# Editing a nanobody against CbiX

The target is the cobalamin biosynthesis protein CbiX from an unclassified Streptomyces, or possibly one domain of it. The binding site covers several β-strands and their neighboring loops. The binder is a 114-residue nanobody (VHH), numbered sequentially along its chain and not by an antibody scheme.

Target sequence: MRLTLVAFASPDRAARPWLEPDYVADLLYGAARPEELVEHVSASCGPGHVIVGFHTRHAPTDTGVTAILTGLVERALSTRPELAAWSVPAKAL

Starting nanobody: QVQLVETGGGLVQPGGSLRLSCTASGFGDEFDLETWYRQAPGKQRELVAVIAIVYDYINYTDSVRGRFTISRDNTKNMVYLQMNSLKPEDTAVYYCNVWGSNSWGQGTQVTVSS

A model of the two together, with the target as the first chain:
Amino acid sequence: MRLTLVAFASPDRAARPWLEPDYVADLLYGAARPEELVEHVSASCGPGHVIVGFHTRHAPTDTGVTAILTGLVERALSTRPELAAWSVPAKAL
Amino acid sequence: QVQLVETGGGLVQPGGSLRLSCTASGFGDEFDLETWYRQAPGKQRELVAVIAIVYDYINYTDSVRGRFTISRDNTKNMVYLQMNSLKPEDTAVYYCNVWGSNSWGQGTQVTVSS
């Protein structure tokens, strides 16, 4: 499986809210579509941010995988009111 | 400004081992997440391994899981990639990087050839 990283962060610099890794993984699994080829999701959660590791069935030569998985993350965030302000930073490439 | 130097590459036979080292300068504390990438000729740069020491997070691309080990020495500000059971498919230039950085070193060539 190919590993791709996507990060997302809270805009709330004062509170710097923490999420639980299992909550994030479940949310992302629930948002995943079959064509995105996701096999495994792992999350590393910190103050106001999350790093997600995706293992996917994409070939090493496939392009645009980071963009596809960024879309997955954005879609997942939009389903939870408490996460609506969280976003994928431009540098998550 | 982060500057990265990779060392430890070389020519090795299949089944052999190499240990890559990454030294970095210009670090700030915001660089918590260290990565190894590789790029074979005619292919895209691919993520191989990641370590986030603060969160006890380590992960690998599946093609290297069980063969490669990423580690960090915080006292020396160094990151390592121990590569065991090397295969011809592992032939690439290997780069270390800090998540969110656009700075890349020259990389270190690993060649696995019989």

All structures and binding outcomes here are computed predictions, and none has been measured.

In the starting model, the nanobody's CDR2 lies against the target strands carrying Ser42, Ser44 and Gly53, while Trp99 of CDR3 covers target Leu5 and Ala7. The framework also takes part: Leu47 rests on target Leu3 and Leu5, and residues 60 to 65 supply hydrogen bonds to target Met1, Leu3 and His55. Each variant is made from the best design so far and compared with it.

## W99R/G100S

In CDR3, Trp99 lies on target Leu5 and Ala7, and Gly100 grazes target Lys91. Once W99R/G100S is made, the predicted interaction is severely undermined. No reliable pose emerges, and the starting design stays. Arginine may suit this nonpolar patch poorly, but its effect cannot be separated from that of the serine.

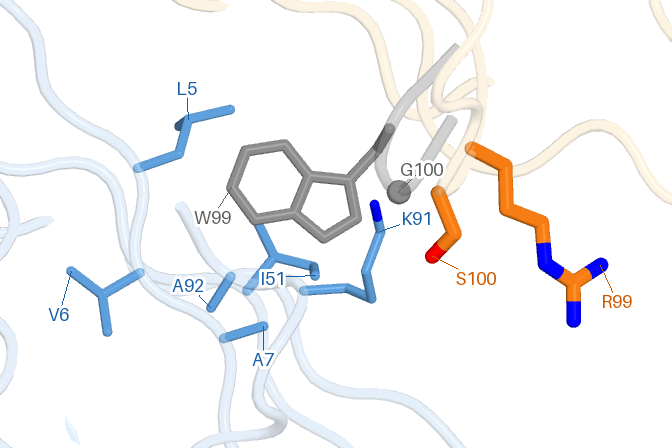
W99R/G100S laid onto the earlier pose near target Leu5, Ala7 and Lys91, with old side chains gray, new ones orange and target residues blue. Dashes in these pictures mark polar contacts in a single prediction; a bond that most other predictions lack is treated as absent in the text.

## D32N/Y57W/W99F

Asp32 in CDR1 has no lasting target contact. Tyr57 in CDR2 touches target Ser44 and hydrogen-bonds to Ser42 and the Gly53 backbone, while Trp99 covers target Leu5 and Ala7. In this variant, the modelled interaction is strengthened, and all three edits are carried forward.

Trp57 keeps a bond to target Ser42 and spreads over Leu5, Ala43, Ser44, Ile51 and Gly53. Phe99 takes over the old contacts, Asn32 stays clear, and Thr61 loses its bond to the target Leu3 backbone. The broad indole ring, well suited to lying across strands, is a plausible source of the gain, although the edits come together.

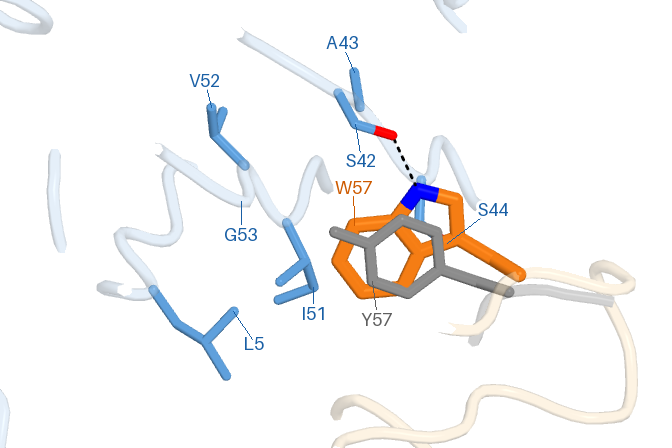
Y57W beside target Leu5, Ser42, Ser44, Ile51 and Gly53.

## W57V

Trp57 spans the target's Leu5, Ser42 to Ser44, Ile51 and Gly53. W57V is predicted to impair binding greatly, so tryptophan stays. The complex no longer has a dependable pose. Valine is hydrophobic too, but it is probably too short to cover this surface, and its side chain cannot hydrogen-bond to target Ser42.

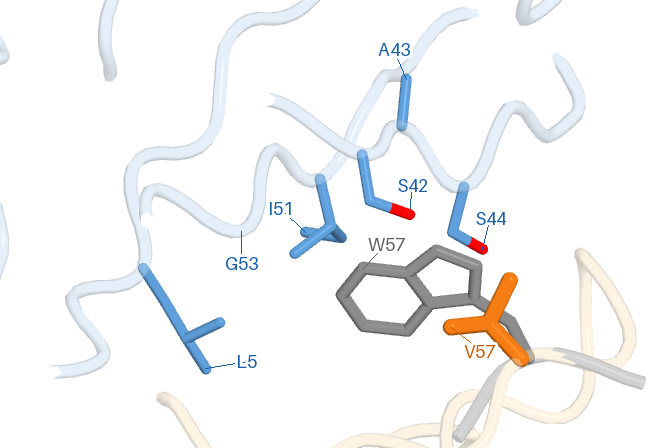
W57V laid onto the earlier pose near target Leu5, Ser42, Ser44 and Ile51.

## Y55T

Tyr55 in CDR2 now leans on target Gly46 and Pro47, where a strand gives way to a loop. Y55T is predicted to favor complex formation and is adopted. Thr55 hydrogen-bonds to target Ser44, and the nanobody's Phe31 picks up target Ala92. Shedding the ring may let the loops settle more comfortably, with the new bond as a possible extra benefit.

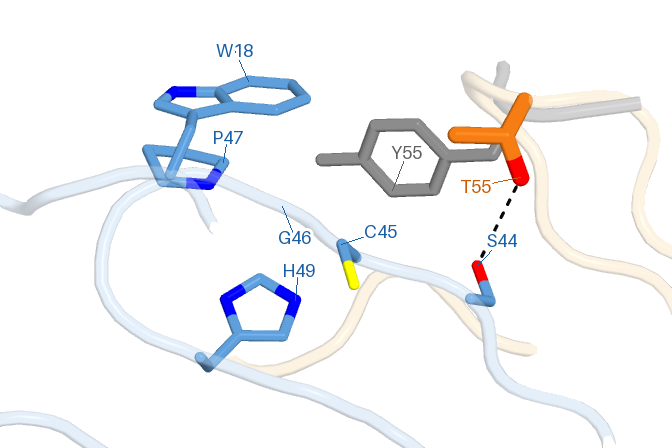
Y55T with target Ser44, Gly46 and Pro47.

## L33W/W57V/G100E

Leu33 in CDR1 touches target Ile51, Trp57 covers the strands around target Ser42, and Gly100 brushes target Lys91. Predicted binding after these edits is much worse than that of the best design so far, and they are dropped. No convincing pose is found. W57V had the same result alone, so little can be learned about the other two edits, except that they fail to rescue it.

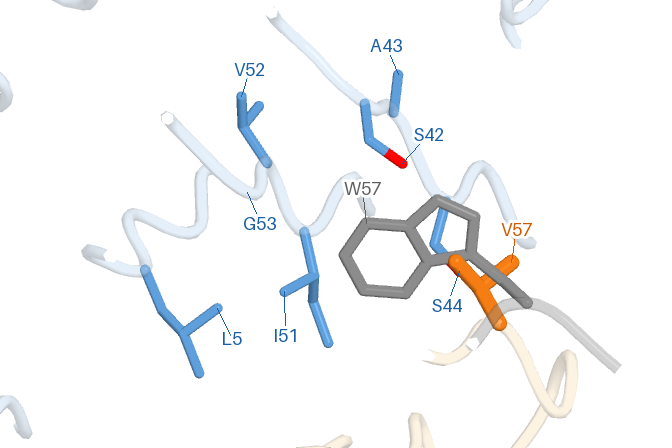
W57V near target Leu5, Ser42, Ser44 and Ile51.

## V50K/G100Y

Val50 in CDR2 rests on target Leu5, and Gly100 sits at the margin by target Lys91. Once V50K/G100Y is made, the computed interaction is badly undermined, and neither edit is kept. The model cannot place the nanobody with confidence. Burying a lysine's charge against leucine would be costly, though the bulky tyrosine could also be responsible.

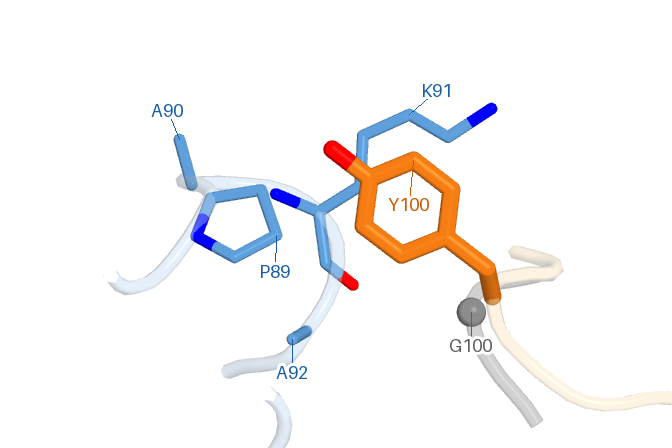
G100Y laid onto the earlier pose near target Pro89, Lys91 and Ala92.

## L33A/G100L

Leu33 contacts target Ile51, while Gly100 only skims target Lys91. In the L33A/G100L variant, the predicted interaction is strengthened, making this the best design so far.

Ala33 and Leu100 touch those same partners only lightly, and both Phe31 and Phe99 lose target Ala92. The contacts do not explain the gain. Relieved crowding at position 33 and a less flexible CDR3 are both possibilities.

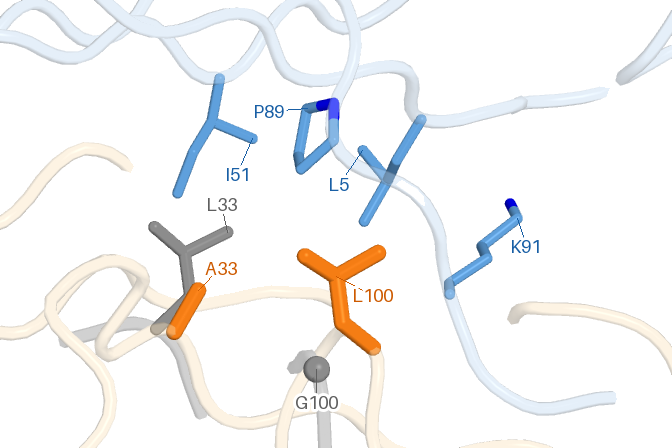
L33A/G100L with target Leu5, Ile51, Pro89 and Lys91.

## T55R

Thr55 hydrogen-bonds to target Ser44. T55R leaves predicted binding about where it was, and threonine is retained. Arg55 reaches target Trp18, while Trp57 gains target Val52 and Asn59 gains target His55. The bond to Ser44 therefore seems dispensable, perhaps because other contacts compensate.

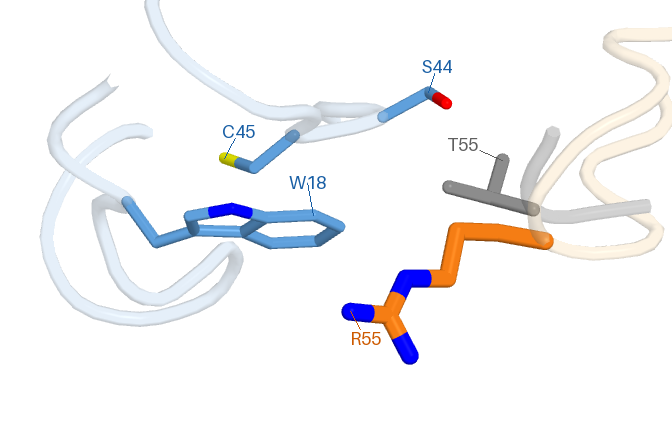
T55R with target Trp18, Ser44 and Cys45.

## F31Y/I53V

Phe31 in CDR1 nestles among target Ala7, His49, Ile51 and Pro89, whereas Ile53 in CDR2 has no consistent partner. F31Y/I53V is expected to leave complex formation essentially unaffected and is not adopted. Tyr31 retains only target His49, and Val53 stays out of contact. The particular set of contacts made by Phe31 appears not to be essential.

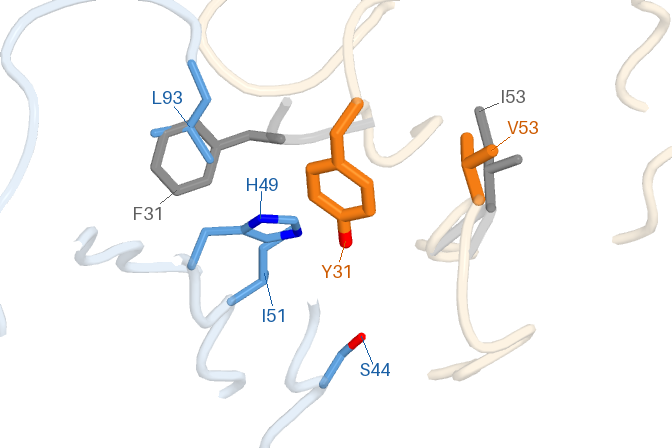
F31Y/I53V, with the old binder laid onto the new pose, near target Ser44, His49 and Ile51.

## V54A

Val54 in CDR2 makes a glancing contact with target Trp18. Modelled binding after V54A is on par with that of the best design so far, which stands. Alanine loses the contact, suggesting that it contributed little.

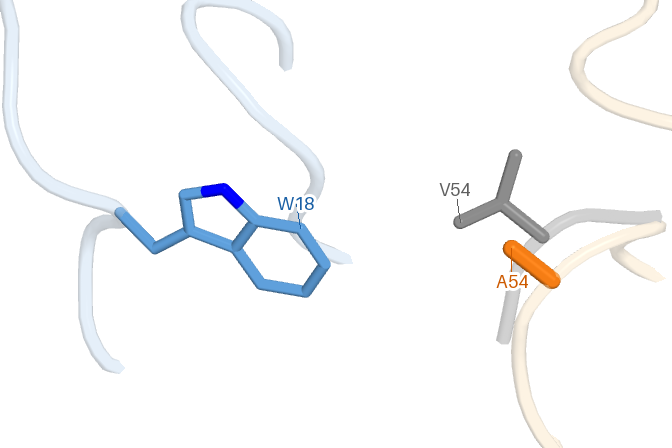
V54A beside target Trp18.

## T35G/N102I

Thr35 in CDR1 just reaches target Leu5, and Asn102 in CDR3 has no regular target contact. Once T35G/N102I is made, the predicted interaction is weakened, and the pair is set aside.

Gly35 is out of contact, while Ile102 meets target Ala92. An added hydrophobic contact is thus no guarantee of improvement. Glycine may loosen the nanobody's own strand, but neither edit is tested alone.

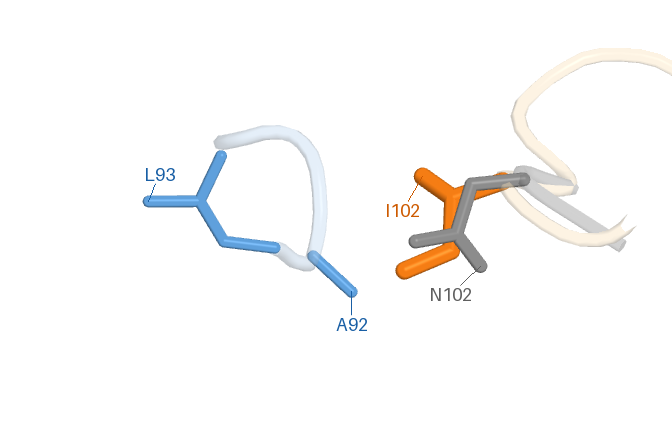
N102I with target Ala92 and Leu93.

## T55Y/W57Y/L100I

Thr55 bonds to target Ser44, Trp57 stretches from target Ser42 across to Leu5 and Ile51, and Leu100 grazes target Lys91. In this variant, the computed interaction is greatly weakened, and the edits are discarded.

Tyr55 lies against target Trp18, Cys45 to Pro47 and His49. Tyr57 keeps the bond to target Ser42 and touches Ala43 and Ser44, but misses Leu5, Ile51 and Gly53. Ile100 brushes target Ala92 and Leu93, and Phe99 loses target Ile51. Restoring both tyrosines probably undoes the earlier gains in CDR2, though their separate shares are unknown.

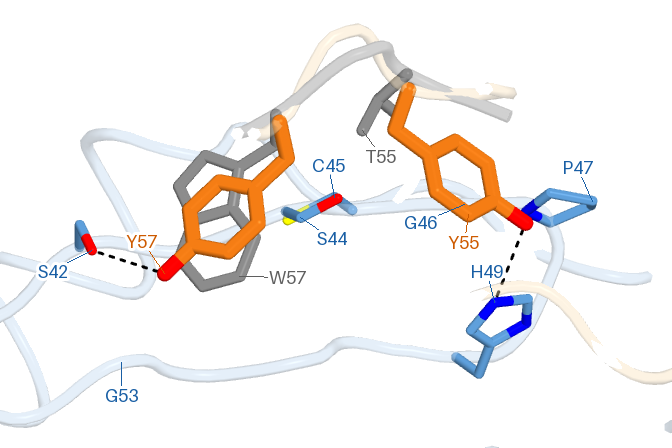
T55Y/W57Y with target Ser42, Ser44, Gly46, Pro47 and His49.

## W57M

Trp57 bridges neighboring target strands and hydrogen-bonds to target Ser42. W57M impairs predicted binding, so tryptophan again stays.

Met57 follows target Ser42 to Ser44 but loses the hydrogen bond, along with Leu5, Ile51 and Gly53. New packing by Val54, Thr55 and Asn59 on target Trp18, Ser44 and His55, respectively, does not make up the difference. Methionine's length may explain why it holds a pose where valine does not, yet it lacks the indole's breadth.

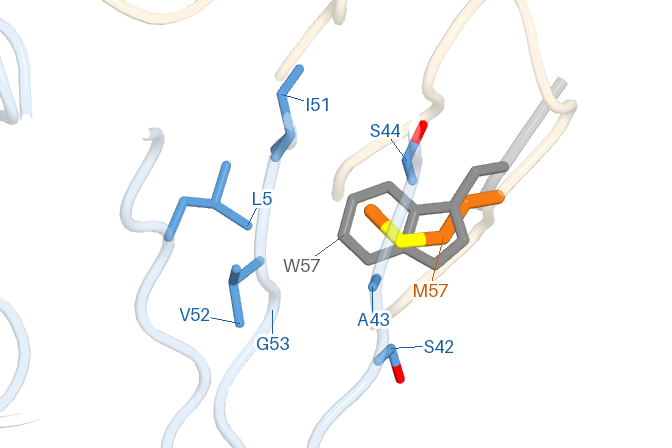
W57M with target Leu5, Ser42, Ala43, Ser44 and Ile51.

## E30L/F99E

Glu30 in CDR1 has no stable partner, while Phe99 covers target Leu5, Val6, Ala7 and Ile51. E30L/F99E is predicted to leave complex formation roughly unchanged and is not carried forward.

Leu30 skims target Arg13, and Glu99 keeps only target Ile51. Unless the edits offset each other, position 99 needs neither a ring nor a neutral side chain in this design. That cautions against blaming charge alone for the W99R/G100S result.

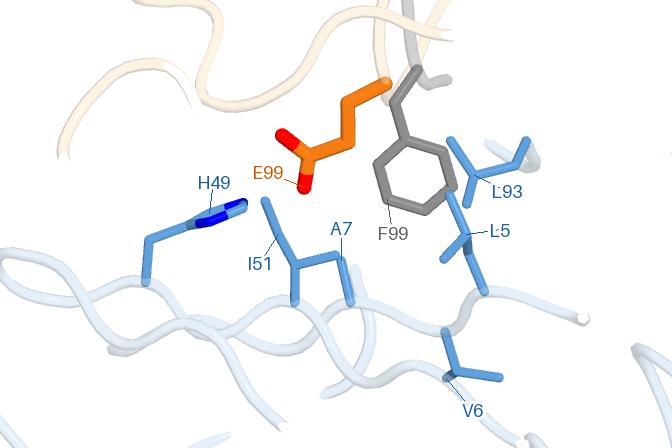
F99E with target Leu5, Val6, Ala7 and Ile51.

## F99L/L100I

Phe99 sits on the same nonpolar patch, with Leu100 lightly touching target Lys91. Predicted binding after F99L/L100I is level with that of the best design so far, which is retained. Leu99 holds target Leu5 and Ile51, and Ile100 settles against target Lys91. These CDR3 positions appear to accept conservative hydrophobic exchanges.

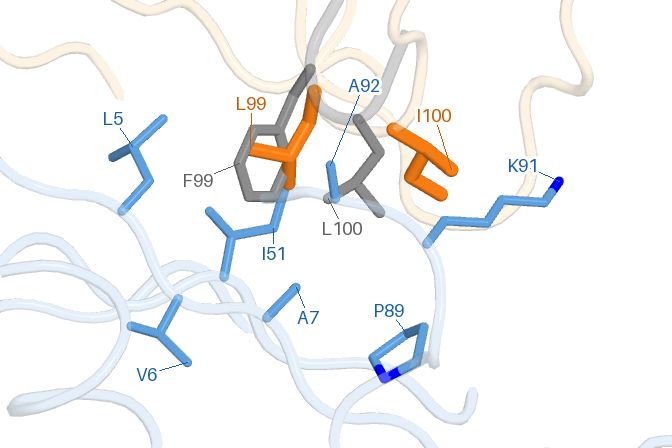
F99L/L100I with target Leu5, Ile51 and Lys91.

## N59Y

Asn59 in CDR2 lies against target Leu3, and in the starting model it also hydrogen-bonds to target Ser42. Once N59Y is made, the modelled interaction is sharply undermined, so asparagine stays.

Tyr59 touches more of the target, adding His40, Ser42 and His55 to Leu3. The ring may be too large for this spot, disturbing the fit of nearby Trp57 and the framework, although the contacts do not show this directly.

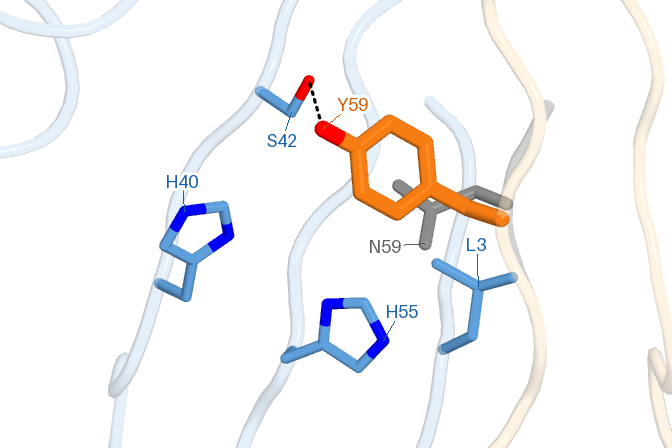
N59Y with target Leu3, His40, Ser42 and His55.

## F31V/T55I

Phe31 contacts target Ala7, His49, Ile51 and Pro89, and Thr55 bonds to target Ser44. In the F31V/T55I variant, the predicted interaction is weakened, and neither edit is kept.

Val31 has no persistent contact, and Ile55 touches target Ser44 without a hydrogen bond. Trp57 trades target Leu5 for Val52, and Asn59 gains target His55. Since T55R gave up the same bond without penalty, losing the ring at position 31 is the likelier cause, though it is not isolated.

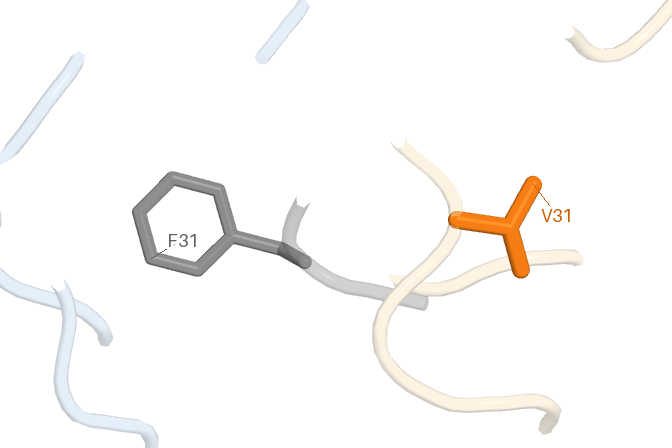
F31V, with the old binder laid onto the new pose and no target residue close enough to be drawn.

## G28I/F31W

Gly28 in CDR1 makes no lasting target contact, and Phe31 lies among target Ala7, His49, Ile51 and Pro89. G28I/F31W improves predicted binding, and both edits are kept.

Trp31 takes up a different patch, formed by target Trp18, Gly46, Pro47 and His49, and its backbone hydrogen-bonds to that histidine. Trp57 again trades target Leu5 for Val52, and Asn59 gains target His55. The new indole plausibly helps by covering the surface that Tyr55 originally occupied. Ile28 stays clear of the target, but could contribute by shaping the loop.

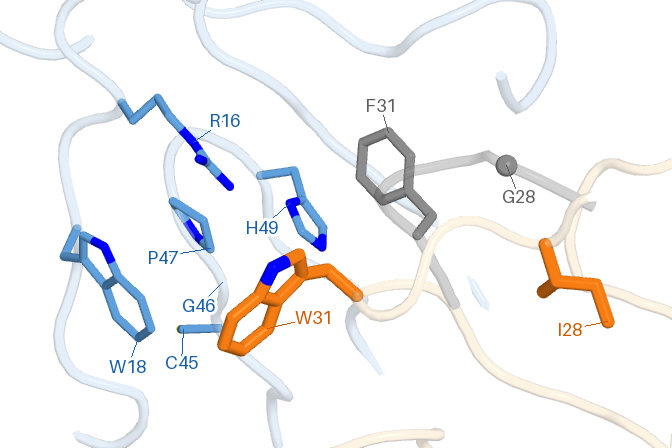
G28I/F31W, with the old binder laid onto the new pose, near target Trp18, Gly46, Pro47 and His49.

## The resulting design

The best design overall carries G28I/F31W/D32N/L33A/Y55T/Y57W/W99F/G100L. It is predicted to bind far better than the starting nanobody, and its interface is modelled with confidence.

Final sequence: QVQLVETGGGLVQPGGSLRLSCTASGFIDEWNAETWYRQAPGKQRELVAVIAIVTDWINYTDSVRGRFTISRDNTKNMVYLQMNSLKPEDTAVYYCNVFLSNSWGQGTQVTVSS

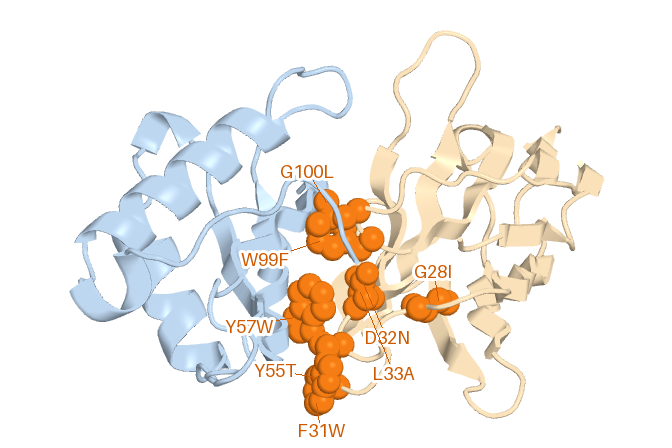
The whole final complex, with the target pale blue, the binder pale orange and side chains that differ from the start as orange spheres.

## What this target wants from a binder

The predictions most clearly favor tryptophan at nanobody position 57, lying across the target's Ser42 to Ser44 and Ile51 to Gly53 strands and hydrogen-bonding to Ser42. They also lean toward an aromatic residue at 31, with tryptophan reaching target Trp18 and His49 in the best design. Position 55 does better with threonine than with tyrosine and tolerates arginine. Position 59 prefers compact, polar asparagine to tyrosine.

Leu47, Val50 and Phe99 cover the nonpolar target strand from Leu3 to Ala7, and Leu100 meets target Lys91 and Ala92, although positions 99 and 100 allow some variation. Framework residues Tyr60, Thr61, Asp62 and Arg65 hydrogen-bond to target Met1 and His55, but their importance is untested.

The predictions argue against valine or methionine at 57 and tyrosine at 55 or 59. Arginine at 99, lysine at 50, glycine at 35 and valine at 31 are suspect only as parts of combined edits. Throughout, the models favor side chains that fit their own patch of the target over those that simply touch more of it.